Antibody side chains against a plasmid stabilization protein

The target, a plasmid stabilization protein from an unclassified Candidatus Melainabacteria organism: MYQLNLLESPRKFLKKLSDKKLLLNLCHKIEELKYNPFPVGSKKLKDNLGYRLRTGDYRILYAVDKTIQIIEIYKIGHRRDVYR

The starting antibody Fv: VH: QVQLVQSGAEVKKPGASVKVSCKASGYTFTRYAINWVRQAPGQGLEWMGLIYPPSGTTNYAQKLQGRVTMTTDTSTSTAYMELRSLRSDDTAVYYCARSLGLLGFDYWGQGTLVTVSS VL: DIQMTQSPSSLSASVGDRVTITCKASQNVSWSFGWYQQKPGKAPKRLIYSFGLSSSGVPSRFSGSGSGTEFTLTISNLQPEDFATYYCQQDYNGRYTFGQGTKLEIK

This is the structural model for those sequences.
């Protein structure tokens, strides 16, 4: 089981989120990563940016350290905004 | 509506085992972990461990390693906690609670009193 | 395991008062904390979860704050129904621990 580290940007995103159904869906996707860091809907990103996990129009960007079994979620956002 | 309904009170002798059930309804059982928390009379809450139904992954409190087993039956949406080699200081109310990481324990069972006496 | 130490262990207050309960973690738990209320004979109820968010139906007079190793629950304008025992909880490493509890009694 991986330990989850949620960085400040995704924490603020989740805290501001008024849509309770979306919040719950994002939290379910995040929970799955602890048990399987590469679920269906995951994709490796270029330039050592880690991985993304999609749910609807939203993306969860994360890094995986298999050695110390940590998942670091560094960005959550709408697909139009999350990649900059 | 989310509901967790636990099995009835039990009286056990030292050295015996107890198995408490927690039947879930009103949500997708395989999307949440089930936690077990006990509370001795007049005492605080003690987390015992969790099970994640999709994978069967368990994580137990260090002091209970070797004495506790948590299982699920996904066809009946039921979680089980078995505590072995009971002692008088295992007398407590045992709760199940569902969790999703970051959201804590949002729904709890009603509690099951287990009394261990000679 | 991460130890959670609450203070005070008990507290007397009057209806209308403002009280603060503090919880210290033995190591940094980041934003991974919660607060629970328990009344005698009842299961605990979640009040505050990670990031200081309030559960549905929890009055706005309950607020949680803090990060790292120190977290507070503040209850403003105490009501008769608020007299209960309060527990902090960490969930940082998938091995949950609770504080020992704070009993809030009517003065």
């Amino acid at each position: 089981m991986y330990q989850l580290n949620l960085l400040e940007s995704p924490r603020k995103f989740l805290k501001k989120l008024s849509d309770k159904k979306l919040l719950l869906n994002l939290c379910h996707k995040i929970e799955e990563l602890k048990y399987n860091p590469f679920p269906v809907g995951s994709k490796k990103l270029k330039d050592n940016l880690g991985y993304r996990l999609r749910t609807g129009d939203y993306r969860i960007l994360y890094a995986v350290d298999k050695t110390i079994q940590i998942i670091e979620i560094y960005k959550i956002g709408h697909r139009r905004d999350v990649y900059r | 509506q989310v509901q967790l309904v636990q099995s009835g009170a039990e009286v056990k002798k030292p050295g015996a085992s107890v198995k408490v059930s927690c039947k879930a309804s009103g949500y997708t059982f395989t999307r949440y972990a089930i936690n077990w928390v006990r509370q001795a009379p007049g005492q605080g809450l003690e987390w015992m461990g969790l099970i994640y139904p999709p994978s069967g992954t368990t994580n137990y409190a260090q002091k209970l390693q070797g004495r506790v087993t948590m299982t699920t039956d996904t066809s009946t949406s039921t979680a089980y906690m078995e505590l072995r080699s009971l002692r008088s200081d295992d007398t407590a109310v045992y709760y199940c609670a569902r969790s999703l990481g970051l959201l804590g324990f949002d729904y709890w069972g009603q509690g099951t009193l287990v009394t261990v006496s000679s | 395991d991460i130890q959670m130490t609450q203070s005070p262990s008990s507290l007397s207050a009057s209806v209308g008062d403002r009280v603060t309960i503090t919880c210290k973690a033995s190591q940094n738990v980041s934003w991974s904390f919660g607060w629970y209320q328990q009344k005698p004979g009842k299961a605990p109820k979640r009040l505050i979860y990670s990031f200081g968010l309030s559960s549905s139906g929890v009055p706005s007079r309950f607020s949680g704050s803090g990060s790292g190793t120190e977290f507070t629950l503040t209850i403003s304008n105490l009501q008769p129904e608020d007299f209960a025992t309060y527990y902090c909880q960490q969930d940082y490493n998938g091995r949950y621990t609770f504080g020992q509890g704070t009993k809030l009694e009517i003065k």

The site comprised the target's N-terminal residues, Met1 to Leu6, and helical surfaces spanning Arg11 to Lys15 and Leu23 to Tyr35. All structures and effects here came from computation, not from experiment. Numbering runs sequentially along each chain, and a residue with no heavy-chain or light-chain label belongs to the target.

Trial 1 made the swap heavy-chain Arg31Tyr in CDR-H1, where the arginine had lain against the target's His28 and hydrogen-bonded to it through the backbone. Predicted binding was weaker. The tyrosine kept both interactions, but heavy-chain Tyr32 lost its hydrogen bond and packing with His28, so the added ring may have displaced its neighbor.

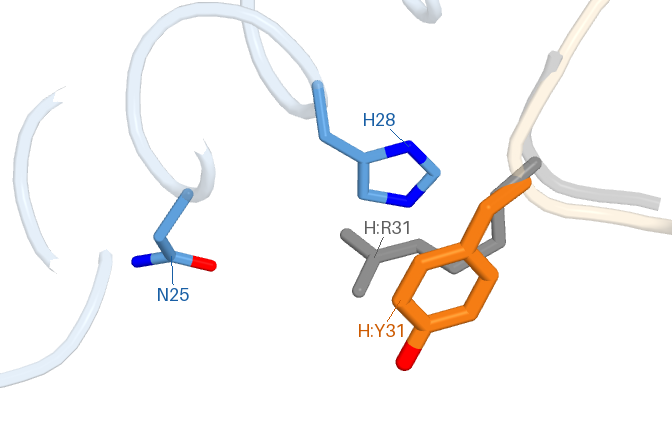
Heavy-chain Arg31Tyr beside target Asn25 and His28, with the old side chain gray, the new one orange and the target's residues blue. Each close-up shows one of several predicted models, with close polar atoms joined by dashes; only those that persist from model to model count as bonds in the text.

Trial 2 paired heavy-chain Tyr52Gly in CDR-H2 with light-chain Tyr92Trp in CDR-L3. The first tyrosine had rested against Tyr35, while the second only grazed Gln3. The pair weakened predicted binding. The tryptophan reached Gln3 more fully, but the glycine hardly met Tyr35, and losing that aromatic contact probably outweighed the gain.

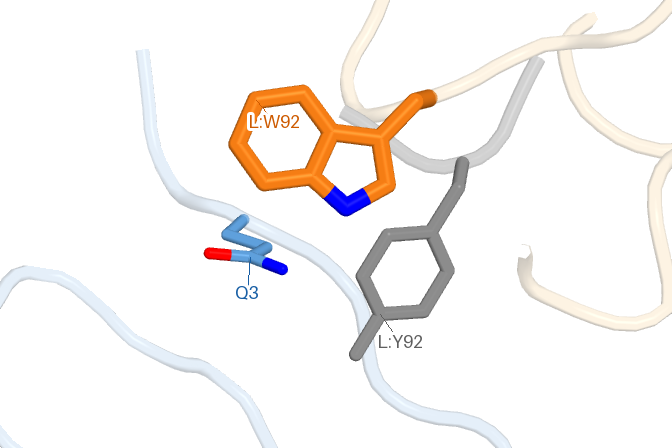
Light-chain Tyr92Trp with target Gln3.

Trial 3 combined heavy-chain Leu50Ile, Tyr52Asp and Ser55Thr, all at positions near Tyr35, with light-chain Phe51Trp in CDR-L2, where the phenylalanine had covered Leu6, Arg11 and Leu14. Predicted binding was much weaker. The tryptophan retained only Arg11, and although the aspartate still met Tyr35, heavy-chain Thr57 no longer did. Poorer cover of both the leucines and Tyr35 was a plausible cause.

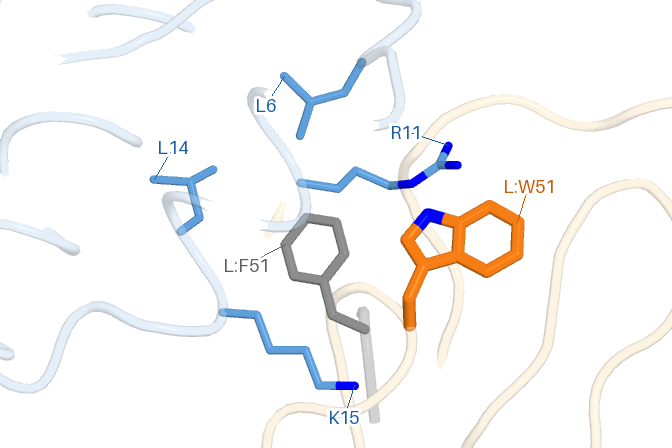
Light-chain Phe51Trp among target Leu6, Arg11, Leu14 and Lys15.

Trial 4 introduced heavy-chain Tyr32Pro, Asn59Ser and Leu100Arg with light-chain Phe51Leu. In the heavy chain, Tyr32 had engaged His28, Asn59 had brushed Met1, and Leu100 in CDR-H3 had lain across Cys27, His28 and Glu31; the light-chain phenylalanine had sat on its leucine-rich patch. Predicted binding fell sharply. The arginine hydrogen-bonded to His28 but left Cys27 and Glu31, the proline made no steady contact, and the new leucine missed Leu6. Heavy-chain Gly101 also lost its backbone bond to Glu31, suggesting a broadly disturbed fit.

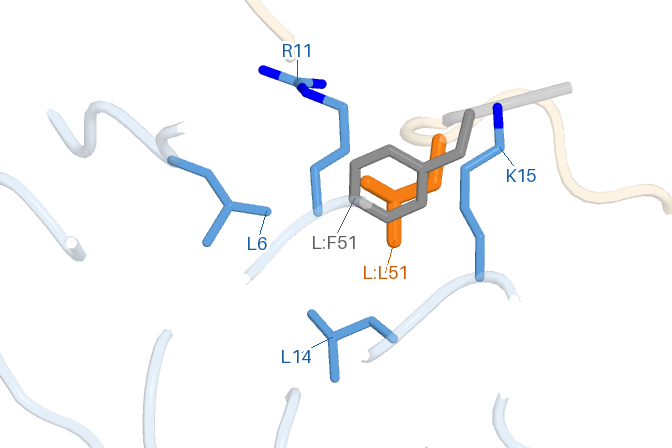
Light-chain Phe51Leu with target Leu6, Arg11, Leu14 and Lys15.

Trial 5 tried heavy-chain Leu100Phe and Leu103Glu with light-chain Ser30Pro and Phe51Asp. Both leucines had touched Cys27, the phenylalanine had covered Leu6, Arg11 and Leu14, and the serine had no steady partner. Predicted binding was far weaker. The complex could not be modelled reliably, so no new contacts could be read, though placing carboxylates against greasy surfaces may have been costly.

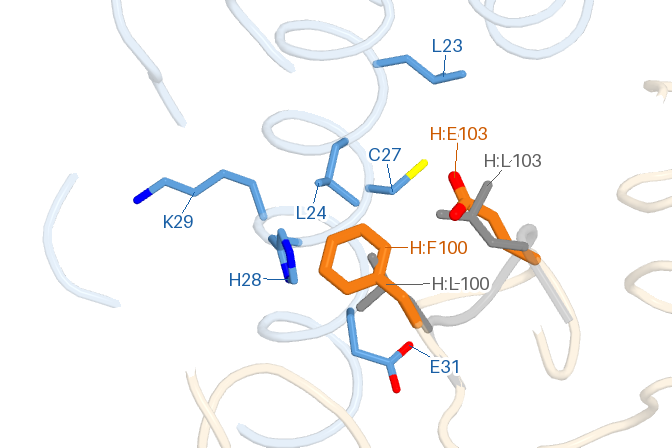
Heavy-chain Leu100Phe and Leu103Glu, laid onto the earlier design's pose, with target Leu23, Leu24, Cys27, His28, Lys29 and Glu31.

Trial 6 changed only heavy-chain Gly101Thr, where the glycine had offered a backbone hydrogen bond to Glu31. Predicted binding was stronger, and this became the running best. The threonine kept that bond, added hydrogen bonds to Glu31 and Lys34, and touched Leu4, although light-chain Phe51 slipped off Leu6. Glycine had apparently left room that a hydroxyl and a methyl group could use.

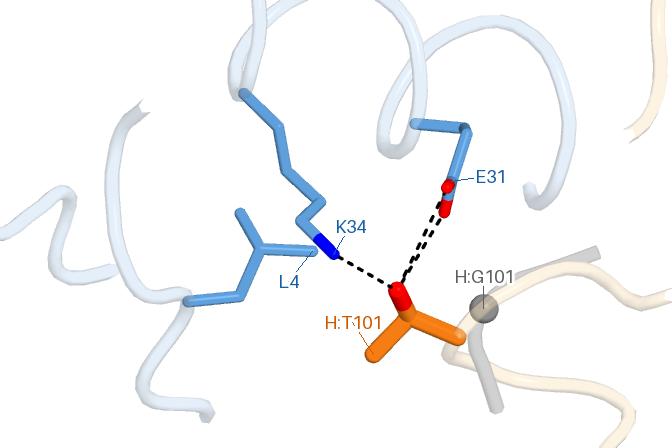
Heavy-chain Gly101Thr with target Leu4, Glu31 and Lys34.

Trial 7 joined heavy-chain Leu102Lys to light-chain Gly52Ser. The leucine had nestled among Leu6, Cys27 and Ile30, and the glycine had no steady contact. Against the new running best, predicted binding was much weaker. The lysine met only Leu14, the serine remained out of contact, and light-chain Phe51 lost Arg11 and Leu14. A charge in this hydrophobic hollow probably shifted the surrounding loops.

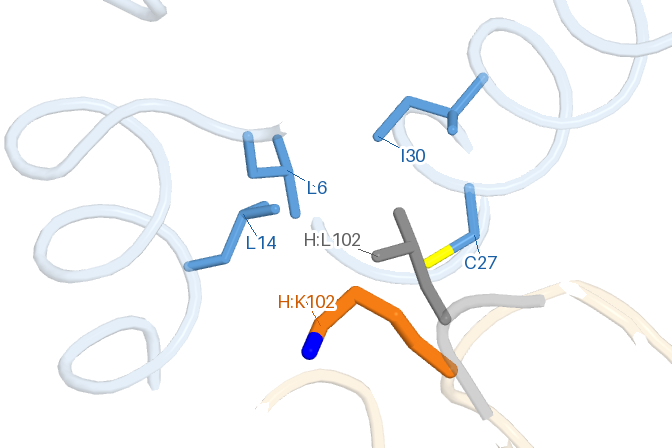
Heavy-chain Leu102Lys with target Leu6, Leu14, Cys27 and Ile30.

Trial 8 made heavy-chain Arg31Tyr together with Tyr32Thr, replacing neighbors that had both leaned on His28. Predicted binding weakened. The new tyrosine touched His28 and bonded to it through the backbone, but the threonine found no steady partner. As in trial 1, the loss of the ring contact from heavy-chain position 32 was a possible cause.

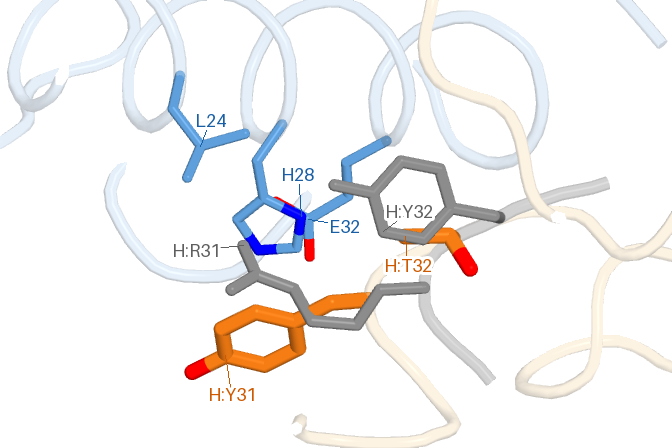
Heavy-chain Arg31Tyr and Tyr32Thr near target Leu24, His28 and Glu32.

Trial 9 brought together heavy-chain Ser55Ile, Asn59Ile and Leu102Met with light-chain Trp31Tyr in CDR-L1. The serine had skimmed Tyr35, the asparagine had met Met1, and the leucine had filled its hollow. The tryptophan had touched Leu4, Leu6 and Arg11 and hydrogen-bonded to the Leu4 backbone. The result was weaker predicted binding. The isoleucines contacted Tyr35 and Met1, but the methionine missed Ile30, and the tyrosine gained Gln3 while losing Arg11 and the hydrogen bond. Those losses may have outweighed the added packing.

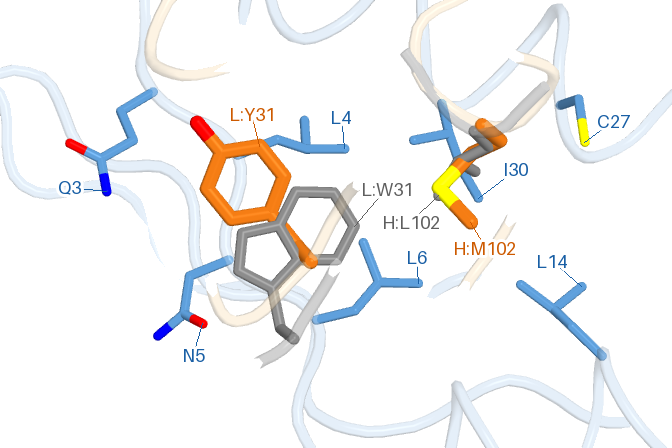
Heavy-chain Leu102Met and light-chain Trp31Tyr with target Gln3, Leu4, Asn5, Leu6, Leu14, Cys27 and Ile30.

Trial 10 tested heavy-chain Leu100His alone, at the leucine spanning Cys27, His28 and Glu31. Predicted binding dropped steeply. The histidine touched the same residues, so the contacts did not explain the result. Perhaps the spot needed an aliphatic shape, which would also fit the designs carrying arginine or phenylalanine there.

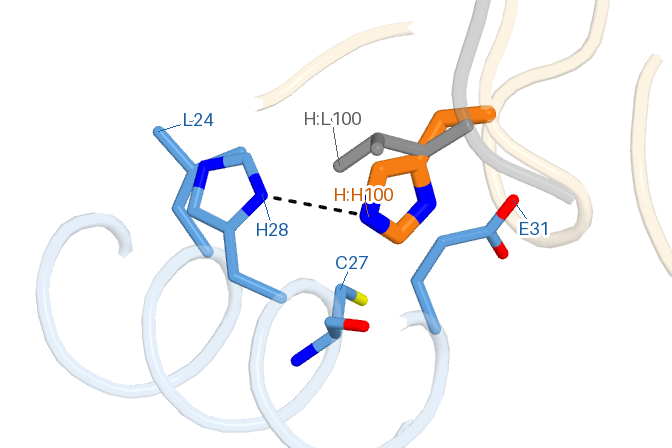
Heavy-chain Leu100His with target Leu24, Cys27, His28 and Glu31.

Trial 11 coupled heavy-chain Ala33Thr with light-chain Leu53Trp. The alanine had made no steady contact, and the leucine had rested against Lys15. Predicted binding grew stronger, and both swaps entered the running best. The threonine hydrogen-bonded to Glu31, while the tryptophan left Lys15 for Leu14 and Leu23. A hydroxyl beside a carboxylate and an indole against leucines were both sensible matches, and either or both could have helped.

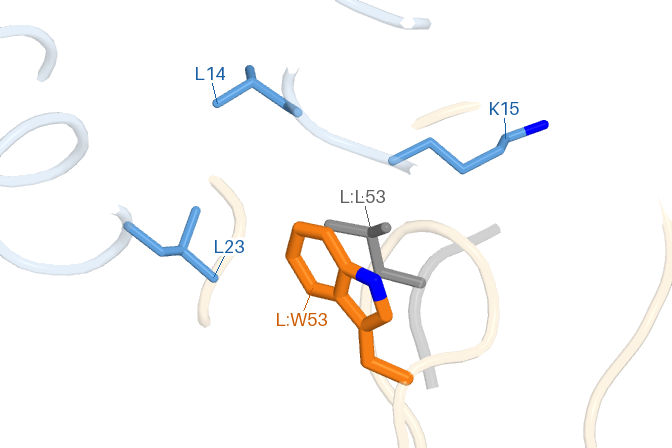
Light-chain Leu53Trp with target Leu14, Lys15 and Leu23.

Trial 12 made light-chain Trp31Phe, where the tryptophan by then lay against Leu6 and Arg11. Predicted binding was essentially unchanged, and the running best stood. The phenylalanine touched Leu4 and Leu6, and light-chain Ser30 gained a backbone bond to Arg11. The smaller ring seemed to serve about as well.

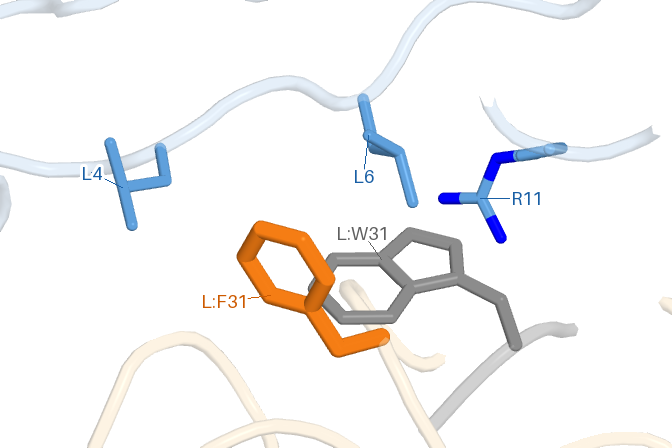
Light-chain Trp31Phe with target Leu4, Leu6 and Arg11.

Trial 13 combined light-chain Trp31Phe and Gly94Ser with heavy-chain Arg31Pro and Ser99Thr. The tryptophan had met Leu6 and Arg11, the glycine had grazed Met1, the arginine had held His28, and the serine had brushed Glu31. Predicted binding stayed about level, and the swaps were not kept. The new serine reached Met1 and hydrogen-bonded to Lys34, but the proline lost the backbone bond to His28 and light-chain Asn93 left Gln3. The phenylalanine met Arg11, and the threonine changed little. Gains and losses may have cancelled.

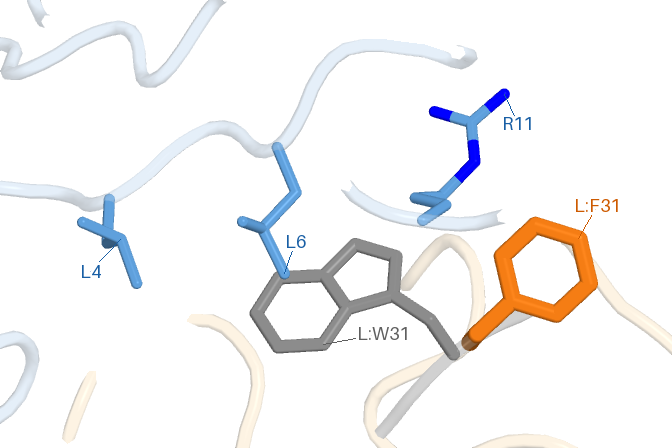
Light-chain Trp31Phe, from this four-swap variant, beside target Leu4, Leu6 and Arg11.

Trial 14 made heavy-chain Arg31Lys and Thr101Phe with light-chain Trp31Phe and Gly94Thr. The threonine had touched Ile30 and hydrogen-bonded to Glu31 and Lys34, and the other positions had faced the same partners as before trial 13. Predicted binding was stronger, making this the running best. Heavy-chain Phe101 gave up the side-chain hydrogen bonds but kept the backbone bond to Glu31 and spread across Leu4, Leu6, Ile30, Glu31 and Lys34. The lysine preserved the His28 contacts, light-chain Thr94 met Met1, and light-chain Phe31 met Arg11. Filling the space between strand and helix was a likely contributor, though that swap was never tested alone.

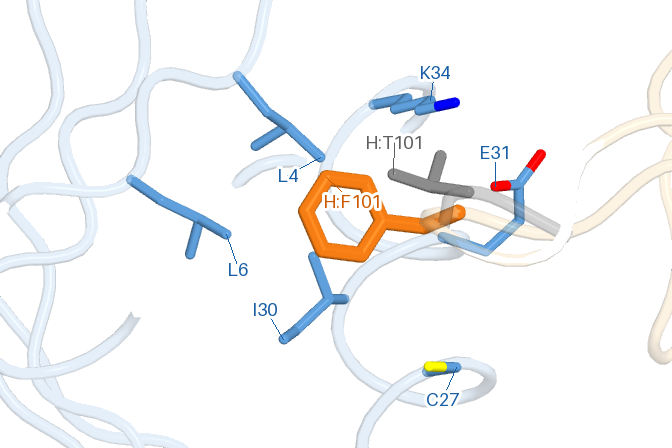
Heavy-chain Thr101Phe among target Leu4, Leu6, Cys27, Ile30, Glu31 and Lys34.

Trial 15 paired heavy-chain Thr33Tyr with light-chain Trp53Leu. The threonine had hydrogen-bonded to Glu31 and Tyr35, and the tryptophan had covered Leu23. Predicted binding became far weaker. The tyrosine kept both bonds, but heavy-chain Leu50 lost Met1 and Tyr35, and heavy-chain Phe101 lost its packing against Glu31. The leucine returned to Lys15. Crowding by the tyrosine, exposure of Leu23, or both could have been responsible.

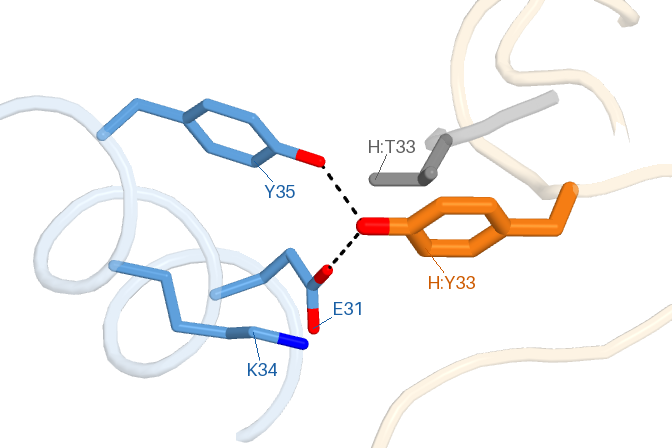
Heavy-chain Thr33Tyr with target Glu31, Lys34 and Tyr35.

Trial 16 tested heavy-chain Leu50Trp, where the leucine had contacted Met1 and Tyr35. This gave weaker predicted binding. The tryptophan reached the same partners, while heavy-chain Phe101 lost Lys34, suggesting that the extra bulk disturbed a neighbor.

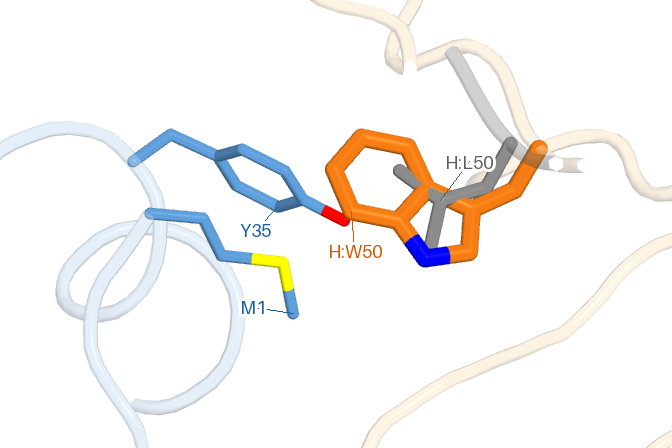
Heavy-chain Leu50Trp with target Met1 and Tyr35.

The best design overall came from trial 14, with a confidently modelled interface and far stronger predicted binding than the start. It carried heavy-chain Arg31Lys, Ala33Thr and Gly101Phe, and light-chain Trp31Phe, Leu53Trp and Gly94Thr.

Its sequence: VH: QVQLVQSGAEVKKPGASVKVSCKASGYTFTKYTINWVRQAPGQGLEWMGLIYPPSGTTNYAQKLQGRVTMTTDTSTSTAYMELRSLRSDDTAVYYCARSLFLLGFDYWGQGTLVTVSS VL: DIQMTQSPSSLSASVGDRVTITCKASQNVSFSFGWYQQKPGKAPKRLIYSFGWSSSGVPSRFSGSGSGTEFTLTISNLQPEDFATYYCQQDYNTRYTFGQGTKLEIK

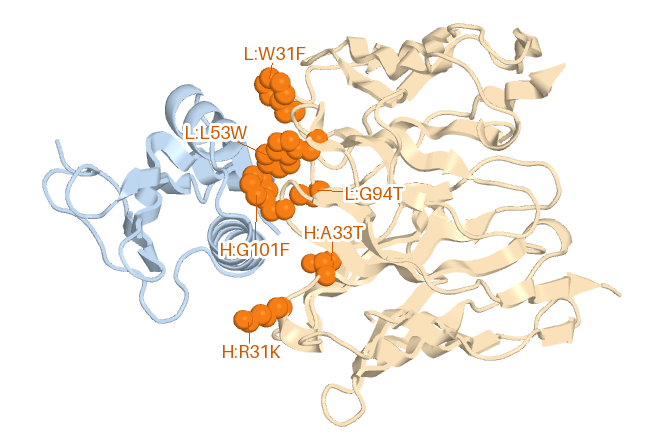
The whole final complex, with the target pale blue, the binder pale orange and the side chains that differ from the start as orange spheres.

The predictions favored a hydrophobic CDR-H3 at the center: heavy-chain Leu100 across Cys27, His28 and Glu31, Leu102 against Leu14 and Cys27, and a residue at 101 that filled the space by Leu4 and Lys34 while keeping its backbone bond to Glu31. Threonine there beat glycine, and the best design used phenylalanine.

Around that center, the favored design placed heavy-chain Tyr32 against His28, Tyr52 against Tyr35, and the small hydroxyl-bearing Thr33 beside Glu31. Light-chain rings covered the other flank, with Phe51 on Arg11 and Leu14, Trp53 on Leu23, and either phenylalanine or tryptophan at 31. Many of these preferences rested on grouped swaps. The predictions argued against charged or polar replacements for the central leucines, against giving up those aromatic rings, and against extra bulk at heavy-chain positions 31 and 50, and possibly 33, where it appeared to cost neighbors their contacts.